# Side-chain substitutions in a minibinder against a PRISE-like Rossmann-fold protein

The target is a PRISE-like Rossmann-fold domain-containing protein from Alphaproteobacteria.

Target sequence: MKKTALVVGATGVSGRALIDHLDKQPDWSVIGVSRKPPYFPTKARFVSADLMDPRSCEENLGGLSEVTHVFYTAYLDNKVIAETRAPNARMFENFLPVIEKAAPNLQHVCLLQGTKYYGQYLGPFKTPAKESDPRISVPHFYYDQQDLVMKSSEGKGWSWSAARPHVICGFALGNPLNLITTIATYATLLKEMGEPFTFPGKPGAFTSIYQATDAALLARAMVWMSTTPDCANEAFNITNGDFFRYQNLWPVFARHFGLEPGGVETVDMPSRMAGKEKLWDEIVAKHGLQKHPLSQLVNWNFANYAFSNDWDVMSDTTKCRKFGFLEFIDSEEMFLDQFRYLQSEKIVP

Starting binder sequence: GSIWFFANLDVFSEEEIRELEYLAKKFKRNGGDLSLFFGSSDDDSDFGSFVSLEVNPDSLSEEDLREIEALLRRFKRKHGPQVSFF

Co-folded model of the target and the binder:
């Protein structure tokens, strides 16, 4: 039987990577759910729904009877954050019953989680994190979503899974809260200013162990777990499989962009980069780049936050390998490849 | 310079978010030069949702400045490493 994927959060980094992967697969049809239209070429049919509104879910998703696999990557936007603390749990609560009722051939629901499952966001935690580690005692919507999907799937003809990445790296146009474009635009601006490539975050963020997940690898893993029977009702850590420290990568990034490497200089990035929009426009003209305003590529508030994690973050990826997902990526190569992608697309020089 | 604060939004209760919003609105009504930003990445992997507040302290009365600093220090004490305040 032909498979139909419902990708919820379809215009995000993960959602785009899923659609890009699935569009290449002849036995898949793809439906994307997003409030925004696609910014990339795709065969996927797009549906708009407000997941915070149960009526919108019923009206716009209640007819999707062909869905066999759900990839739930949706996350709250700024409007939703300003209104409630836990909108992500509510969105999934509105969504899941509608699709379960609408899709008699539903086979699988795959959740996107992350290292917040293990308390990564609260400070130092047990590393390497294992899928067998107990939940922390602090409530989180990952637990609410997982509990709901587990309960809803009991005694039914469909199963669930969860992917637990860290730092998903990819490109999504118009999303300035992106590590890759943040580093690349920062390096580009510093080069034009004739300044060394200093690390702008906390000293501990420079030296701690970190990890990343290529969005394309994550997409392949999510499809793998959704179609592999042994993965039914399992959660998996999905990362590139290696570890790095910014102290070792920062000189590599400097060399790539043609800068002198610098040490740590902890600064308020919005203040440091204030008024650089004109300089960016000059760089665009000088190098014949695509005409994207700086604000579409980077938000300097995000840069402050992205380089503030000053404790080790490590996931054990043994489980997915034992279950048959053997892919891994060298994170240094991933960063450089993604910088080269931005350069080849004339997003940065 | 500026006073700046940023934190993972997941550590805050709804009441704490409302308190921060209330103070930001109050200070803007008082003519304060401040920026409160709630950011959300497309995926909740590492970055998810965060809050960032920047304040020009010269734009606030001494009393308003003390009020916002007291709030931010309380958040730092309560939430620890998830809160950065400078």
């Amino acid at each position: 039987m032909k498979k139909t994927a419902l990708v919820v959060g379809a215009t995000g980094v993960s959602g785009r990577a899923l659609i890009d992967h699935l569009d290449k697969q002849p036995d898949w049809s793809v439906i994307g759910v997003s409030r925004k239209p696609p910014y990339f070429p795709t065969k996927a049919r797009f549906v708009s729904a407000d997941l915070m509104d149960p009526r919108s879910c019923e009206e716009n998703l209640g007819g999707l009877s062909e869905v066999t696999h759900v990839f739930y990557t949706a996350y709250l936007d700024n409007k939703v954050i300003a209104e409630t603390r836990a909108p992500n749990a509510r969105m999934f609560e509105n969504f899941l019953p509608v699709i379960e009722k609408a899709a008699p051939n539903l086979q699988h629901v795959c959740l996107l989680q992350g290292t917040k499952y293990y308390g990564q966001y609260l400070g130092p935690f047990k590393t390497p994190a294992k899928e067998s580690d107990p939940r922390i005692s602090v409530p989180h919507f990952y637990y609410d979503q997982q509990d709901l999907v587990m309960k809803s799937s009991e005694g039914k003809g469909w199963s669930w899974s969860a992917a637990r990445p860290h730092v998903i790296c990819g490109f999504a146009l118009g999303n300035p809260l992106n590590l890759i474009t943040t580093i690349a635009t920062y390096a580009t601006l510093l080069k034009e200013m004739g300044e060394p490539f200093t690390f702008p975050g906390k000293p501990g963020a420079f030296t701690s162990i970190y990890q990343a997940t290529d969005a394309a690898l994550l997409a392949r893993a999510m499809v793998w777990m959704s179609t592999t029977p042994d993965c039914a009702n399992e959660a998996f850590n999905i990362t590139n499989g290696d570890f790095f420290r910014y102290q070792n990568l920062w000189p590599v990034f400097a060399r790539h962009f043609g800068l002198e490497p610098g040490g740590v200089e902890t600064v308020d990035m919005p203040s440091r980069m204030a008024g650089k929009e004109k300089l960016w426009d000059e760089i665009v003209a000088k190098h014949g780049l695509q005409k994207h305003p700086l604000s579409q590529l980077v938000n300097w508030n995000f840069a402050n936050y992205a380089f503030s994690n000053d404790w080790d973050v490590m996931s054990d990826t043994t489980k997915c390998r034992k279950f048959g997902f053997l892919e891994f990526i060298d994170s240094e190569e991933m960063f450089l490849d993604q910088f080269r992608y931005l350069q080849s697309e004339k997003i940065v020089p | 310079g500026s006073i700046w604060f940023f934190a993972n939004l997941d550590v805050f209760s709804e009441e704490e978010i409302r308190e921060l919003e209330y103070l930001a609105k109050k200070f803007k009504r008082n003519g304060g030069d401040l920026s409160l930003f709630f950011g959300s990445s497309d995926d909740d992997s590492d970055f998810g949702s965060f809050v960032s507040l920047e304040v020009n302290p010269d734009s606030l009365s001494e009393e308003d400045l003390r009020e916002i600093e007291a709030l931010l220090r309380r958040f730092k004490r309560k939430h620890g490493p998830q809160v950065s305040f400078f």

All structures here are computed, so every effect on binding is a prediction and not a measurement.

## Binder strands and the Phe47 loop

The first mutant of the binder is Ser13→Gln/Phe37→Asn/Ser84→Trp. Ser13 has no stable target contact, Phe37 lies against target Asn299 and Asn301, and Ser84 hydrogen-bonds to target Lys202. This mutant is expected to be a much weaker binder, and no reliable complex emerges. Lost aromatic packing or crowding by tryptophan could each be responsible.

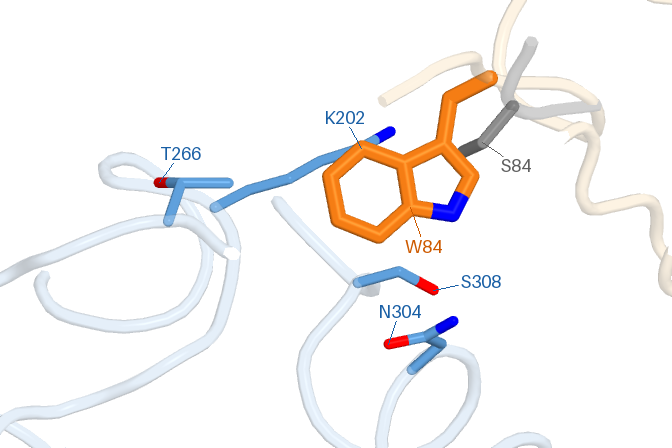
Ser84→Trp near target Lys202, Asn304 and Ser308, with the old side chain gray, the new one orange and target residues blue. Dashes in these pictures mark polar contacts in a single prediction; the discussion ignores those that don't recur across predictions.

Phe47→Tyr alters a loop residue nestled among target Val167, Leu179, Phe302, Tyr305 and Ala306. The expectation is a far weaker binder, with no dependable placement. Since only a hydroxyl is added, this largely nonpolar pocket probably lacks room or a hydrogen-bonding partner for it.

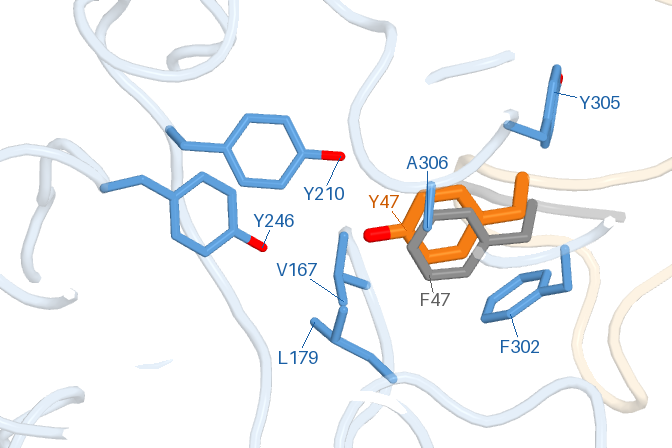
Phe47→Tyr among target Val167, Leu179, Phe302 and Tyr305.

Val11→Trp/Gly39→Leu/Phe50→Tyr enlarges three residues. Val11 rests on target Tyr121 and Leu122, Gly39 grazes target Asn78, Ile81 and Leu177, and Phe50 sits against target Leu177, Asn301, Phe302 and Tyr305. A much weaker binder is expected, and its position is unresolved. Any of the three might overfill its site.

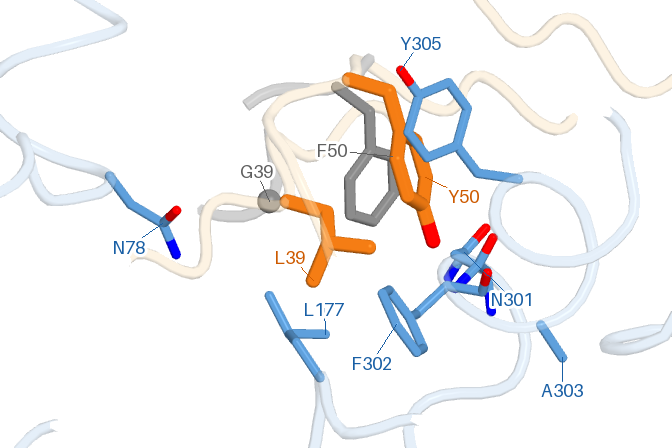
Phe50→Tyr and Gly39→Leu, overlaid on the parent's pose, near target Asn78, Leu177 and Phe302.

## Around target Asp268 and Leu122

Glu54→Thr replaces a strand residue that touches target Pro270 and holds its negative charge near target Asp268. The mutant is expected to be a stronger binder and becomes the parent sequence. Thr54 packs against Asp268, suggesting that a short, neutral side chain relieves repulsion while keeping contact.

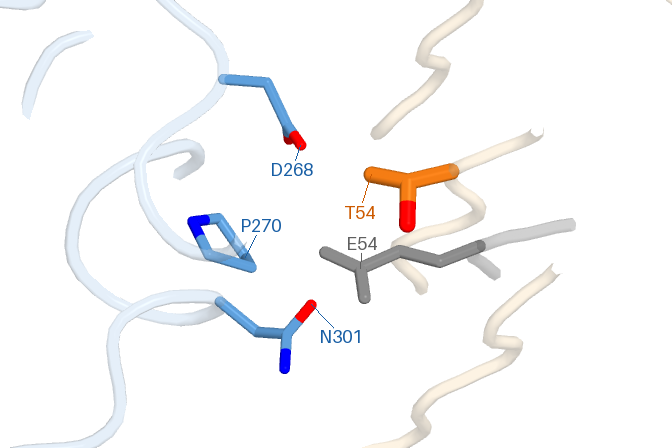
Glu54→Thr beside target Asp268 and Pro270.

In Asp42→Pro/His79→Tyr/Gln82→Arg, the original Asp42 touches target Gly12 and hydrogen-bonds to target Asn175, His79 has no lasting contact, and Gln82 leans on target Leu122. Predicted binding is about the same, so the parent sequence stays. Pro42 only brushes the target, Tyr79 remains out of contact, and Arg82 hydrogen-bonds to the Leu122 backbone. Binder Val11 loses its packing and binder Phe47 leaves target Leu179, so gains and losses may cancel.

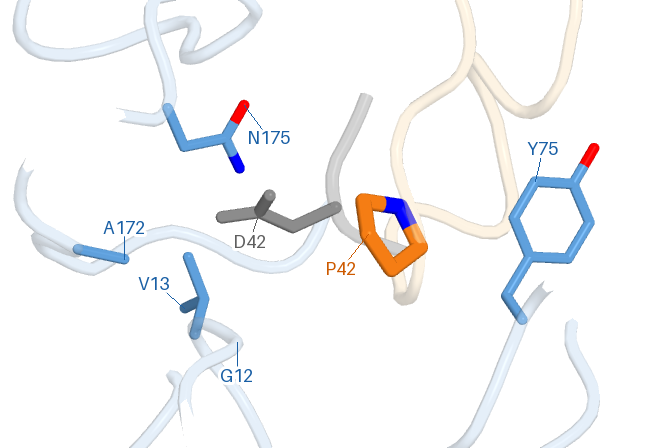
Asp42→Pro near target Gly12, Tyr75 and Asn175.

Gly1→Ile/Phe38→Tyr/Phe50→Ala changes the free N-terminal residue, a ring touching target Ala82, and the ring beside target Leu177 and Phe302. This combination is expected to be a far weaker binder, without a credible bound arrangement. Alanine would leave a hydrophobic gap at position 50, although the other substitutions may contribute.

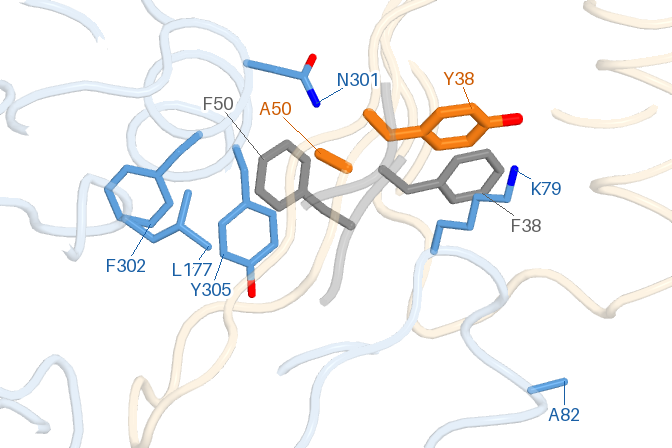
Phe50→Ala and Phe38→Tyr with target Ala82, Leu177, Phe302 and Tyr305.

Gln82→Arg is next made alone, at the loop position against target Leu122. It is expected to be neither a stronger nor a weaker binder and is not retained. Arginine again reaches the Leu122 backbone while binder Val11 loses target Tyr121 and Leu122, apparently an even trade.

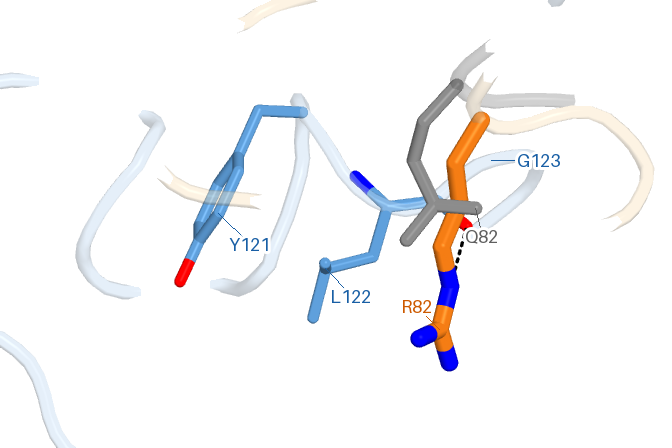
Gln82→Arg beside target Tyr121, Leu122 and Gly123.

## Aspartates near target Lys116

Asp44→Glu/Pro81→Leu involves two loops. Asp44 forms a salt bridge with target Lys116, hydrogen-bonds to target Tyr75 and Tyr142, and touches target Phe141, while Pro81 rests on target Gly123, Pro124 and Trp311. The result is expected to be a much weaker binder, with no settled pose. The longer acid may not fit this enclosed polar site, or losing proline may loosen the other loop.

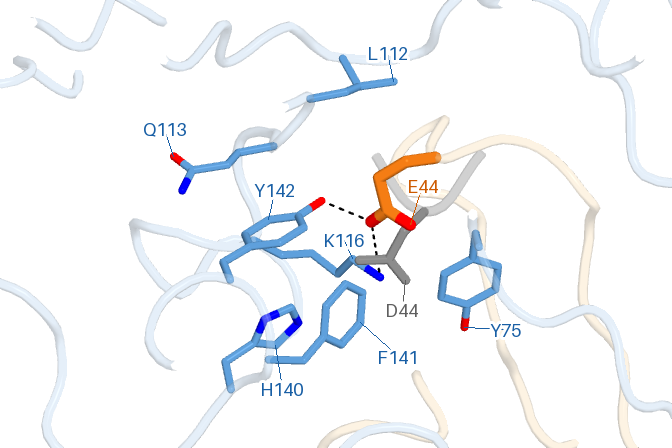
Asp44→Glu among target Tyr75, Lys116, Phe141 and Tyr142.

Asp10→Glu/Gln82→Met lengthens another acid and revisits the neighbor of target Leu122. Asp10 pairs with target Lys116, hydrogen-bonds to target Thr84 and His140, and touches target Tyr121. An equally strong binder is expected, roughly speaking, and the parent sequence stands. Glu10 preserves the salt bridge and the His140 bond, and Met82 still covers Leu122, which probably explains the tolerance.

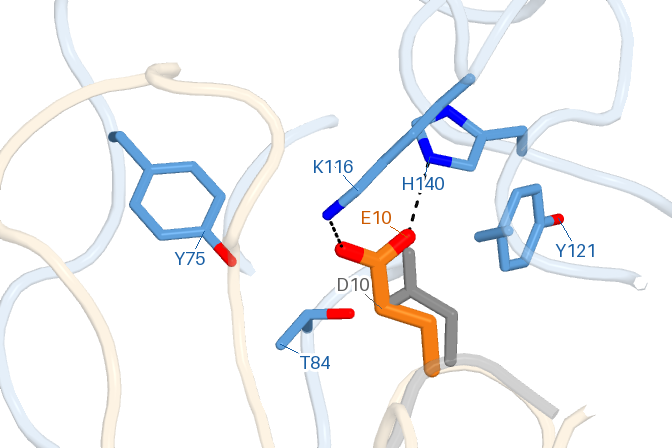
Asp10→Glu near target Thr84, Lys116 and His140.

Asp10→Asn/Phe50→Tyr removes the charge facing target Lys116 and adds a hydroxyl to the ring against target Phe302. Together they give what is expected to be a far weaker binder, which cannot be placed reliably. Asparagine cannot form the salt bridge, but Tyr50 also appears in an earlier weakened mutant, so the cause is ambiguous.

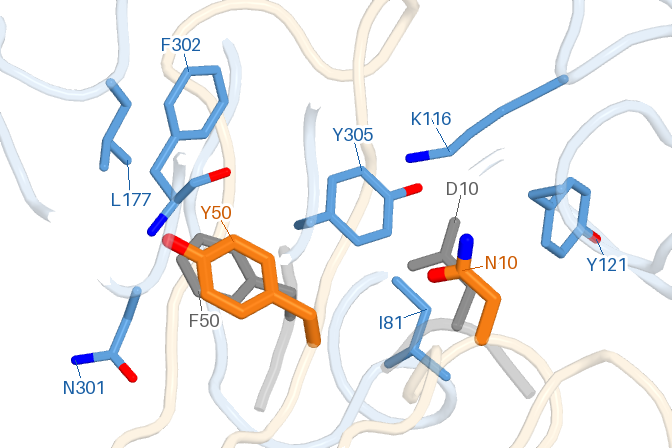
Phe50→Tyr and Asp10→Asn with target Lys116, Tyr121, Leu177 and Phe302.

## The patch around target Phe302 and Tyr305

Asn8→Lys/Phe47→Ile/Phe50→Tyr changes three neighbors of target Tyr305. Asn8 hydrogen-bonds to it and touches target Tyr121, while both phenylalanines also contact target Phe302. Again a much weaker binder is expected, with no trustworthy complex. Lysine might repel target Lys116, branched isoleucine might fit poorly, or Tyr50 might suffice to explain the loss.

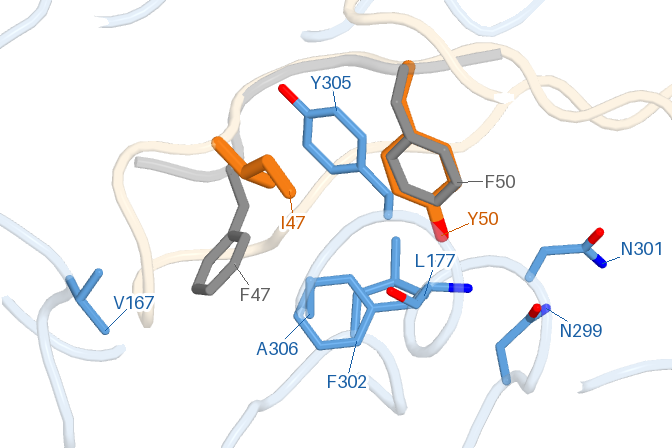
Phe47→Ile and Phe50→Tyr, overlaid on the parent's pose, near target Val167, Phe302 and Tyr305.

Phe50→Trp/Ser84→Lys enlarges the ring beside target Leu177 and replaces the serine bonded to target Lys202. The pair is expected to make a far weaker binder, and its placement is uncertain. Tryptophan may be too large, and lysine would face a like charge.

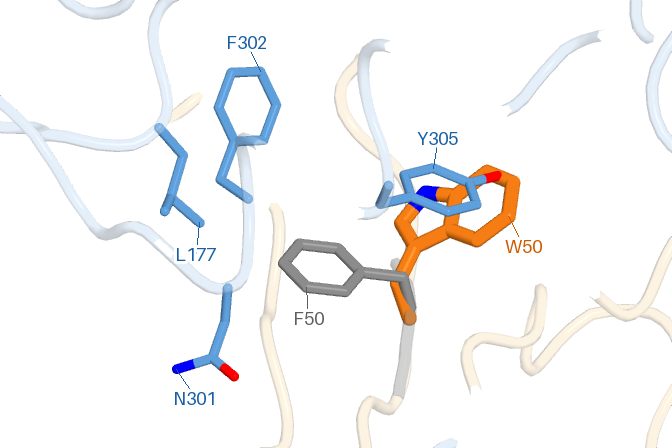
Phe50→Trp, overlaid on the parent's pose, among target Leu177, Asn301, Phe302 and Tyr305.

Ser45→Pro/Phe47→Met/Gln82→Arg alters a serine that skims target Tyr142 and residues 165–168, the ring in the target's Val167 pocket, and the glutamine on target Leu122. This mutant is expected to be a stronger binder, and it becomes the parent sequence. Pro45 packs against target Tyr75 and Tyr142, and its backbone hydrogen-bonds to target Lys116. Met47 keeps contact with target Val167, Phe302 and Ala306, and Arg82 bonds to the Leu122 backbone. Binder Asn8 gains a bond to Lys116, while binder Asp43 loses one to target Ser14 and binder Val11 loses its packing. Because Arg82 alone changes little, the gain probably comes from proline shaping the loop, flexible methionine adapting to the pocket, or both.

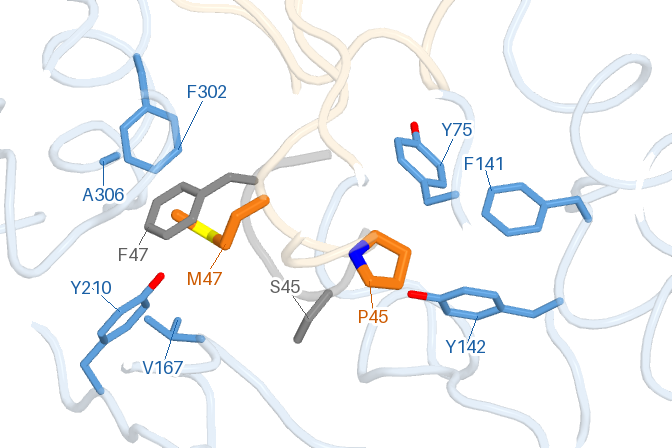
Phe47→Met and Ser45→Pro with target Tyr75, Tyr142, Val167 and Phe302.

## The binder's first strand and acidic loops

Phe6→Val/Ser40→Asp changes two strand residues. Phe6 lies on target Asn304 and Ser308, and Ser40 hydrogen-bonds to the backbone of target Leu76. A stronger binder is expected, and both substitutions enter the parent sequence. Val6 packs against target Asn304 and Tyr305, whereas Asp40 only grazes target residues 76–79 and Leu177. Binder Ser2 gains a hydrogen bond to target Ser271. The smaller valine may let the strand settle, but the contacts do not clearly explain the gain.

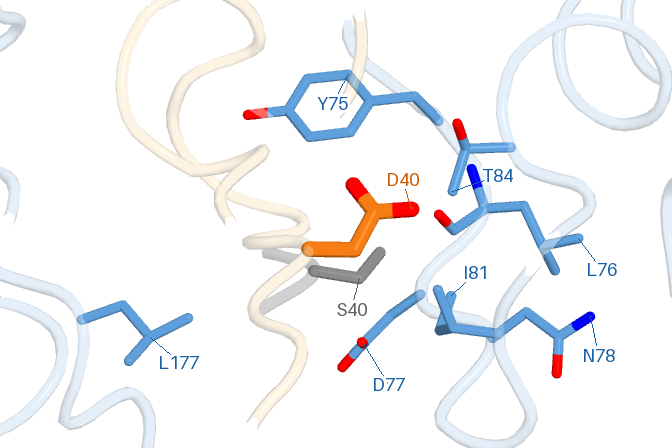
Ser40→Asp near target Leu76, Asp77, Asn78 and Leu177.

In Asn8→Pro/Leu60→Val, the old asparagine hydrogen-bonds to target Lys116 and Tyr305, while the leucine has no persistent target contact. The mutant is expected to be a comparable binder and is set aside. Pro8 loses these bonds but still packs on target Tyr121 and Tyr305, and Val60 stays out of contact. New contacts from binder Asp10 and Asp46 to Lys116, and from binder Val11 to Tyr121, may compensate.

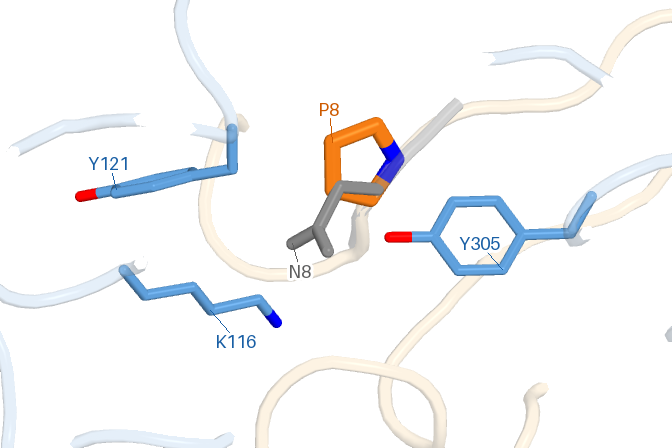
Asn8→Pro near target Lys116, Tyr121 and Tyr305.

Val6→Ser/Asp10→Met/Asp46→Phe replaces the valine on target Asn304 and Tyr305, along with two acids. Asp10 pairs with target Lys116, and Asp46 hydrogen-bonds to target Thr115, Tyr142, His166 and the Lys116 backbone. The mutant is expected to be a much weaker binder. Ser6 retains only Tyr305, Met10 touches target His140, and Phe46 lies against target Gln120, His166 and Val167. Binder Asn8 and Ser84 also lose their bonds to target lysines. Nonpolar packing seemingly cannot replace this polar network, though no substitution is isolated.

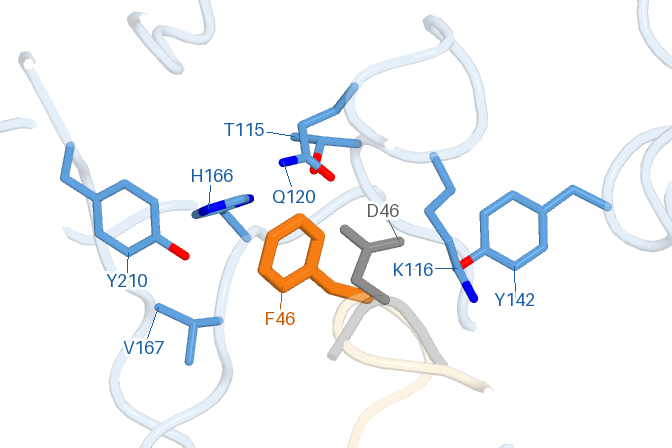
Asp46→Phe among target Thr115, Gln120, Tyr142 and His166.

Asp10→Glu/Asp42→Pro changes the partner of target Lys116 and an acid now close to target Asp77. Expected binding is essentially unchanged, and the parent sequence is kept. Glu10 reproduces the contacts with target Lys116, Tyr121 and His140, while Pro42 makes only glancing contact. Any relief of repulsion may be offset by binder Asn8 losing its bond to Lys116.

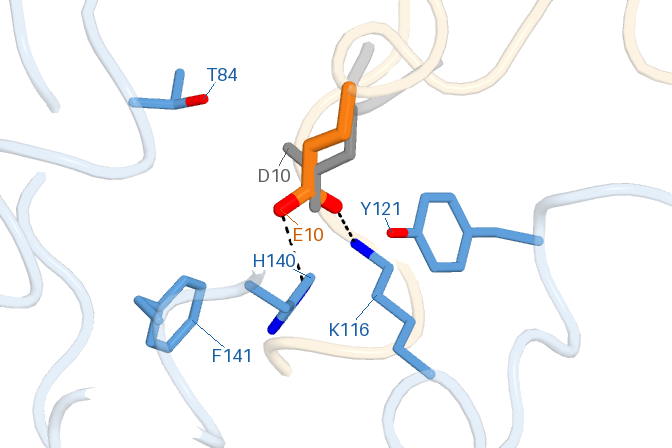
Asp10→Glu beside target Lys116, Tyr121 and His140.

## What the target asks of a binder

The best design carries Phe6→Val/Ser40→Asp/Ser45→Pro/Phe47→Met/Glu54→Thr/Gln82→Arg. It is expected to be a far stronger binder than the starting design, and its interface is modeled with confidence.

Final binder sequence: GSIWFVANLDVFSEEEIRELEYLAKKFKRNGGDLSLFFGDSDDDPDMGSFVSLTVNPDSLSEEDLREIEALLRRFKRKHGPRVSFF

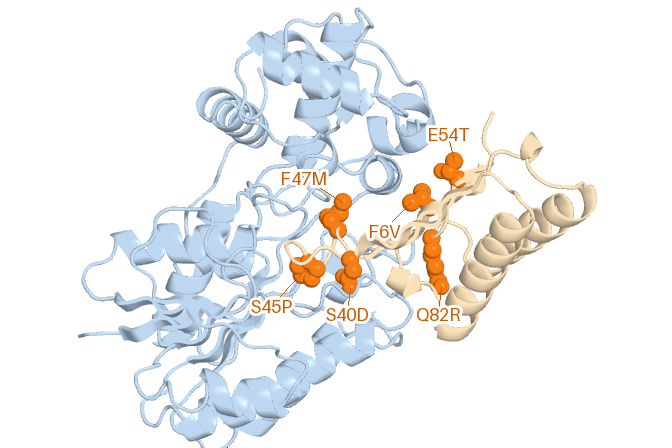
The final complex, with the target pale blue, the binder pale orange and side chains that differ from the start as orange spheres.

The predictions favor nonpolar residues against the target patch of Val167, Leu177, Phe302 and Tyr305: methionine or phenylalanine at binder position 47, and phenylalanine at 50. Tyrosine at 47 is strongly disfavored. Every replacement of Phe50 accompanies a large predicted loss, although always alongside other substitutions.

The polar region around target Lys116, His140, Tyr142 and His166 appears to want acids, namely aspartate or glutamate at binder position 10 and the aspartates of the 43–46 loop, with proline fitting well at 45. Along the binder's strands, the favored design has Trp4 and Val6 against target Asn304, Phe37 against target Asn301, a small polar Ser84 at target Lys202, and neutral Thr54 beside target Asp268. Binder positions 42 and 82 tolerate the substitutions tried. The predictions argue against placing a negative charge next to Asp268, adding polarity within the hydrophobic pocket, or trading the acids near Lys116 for nonpolar side chains.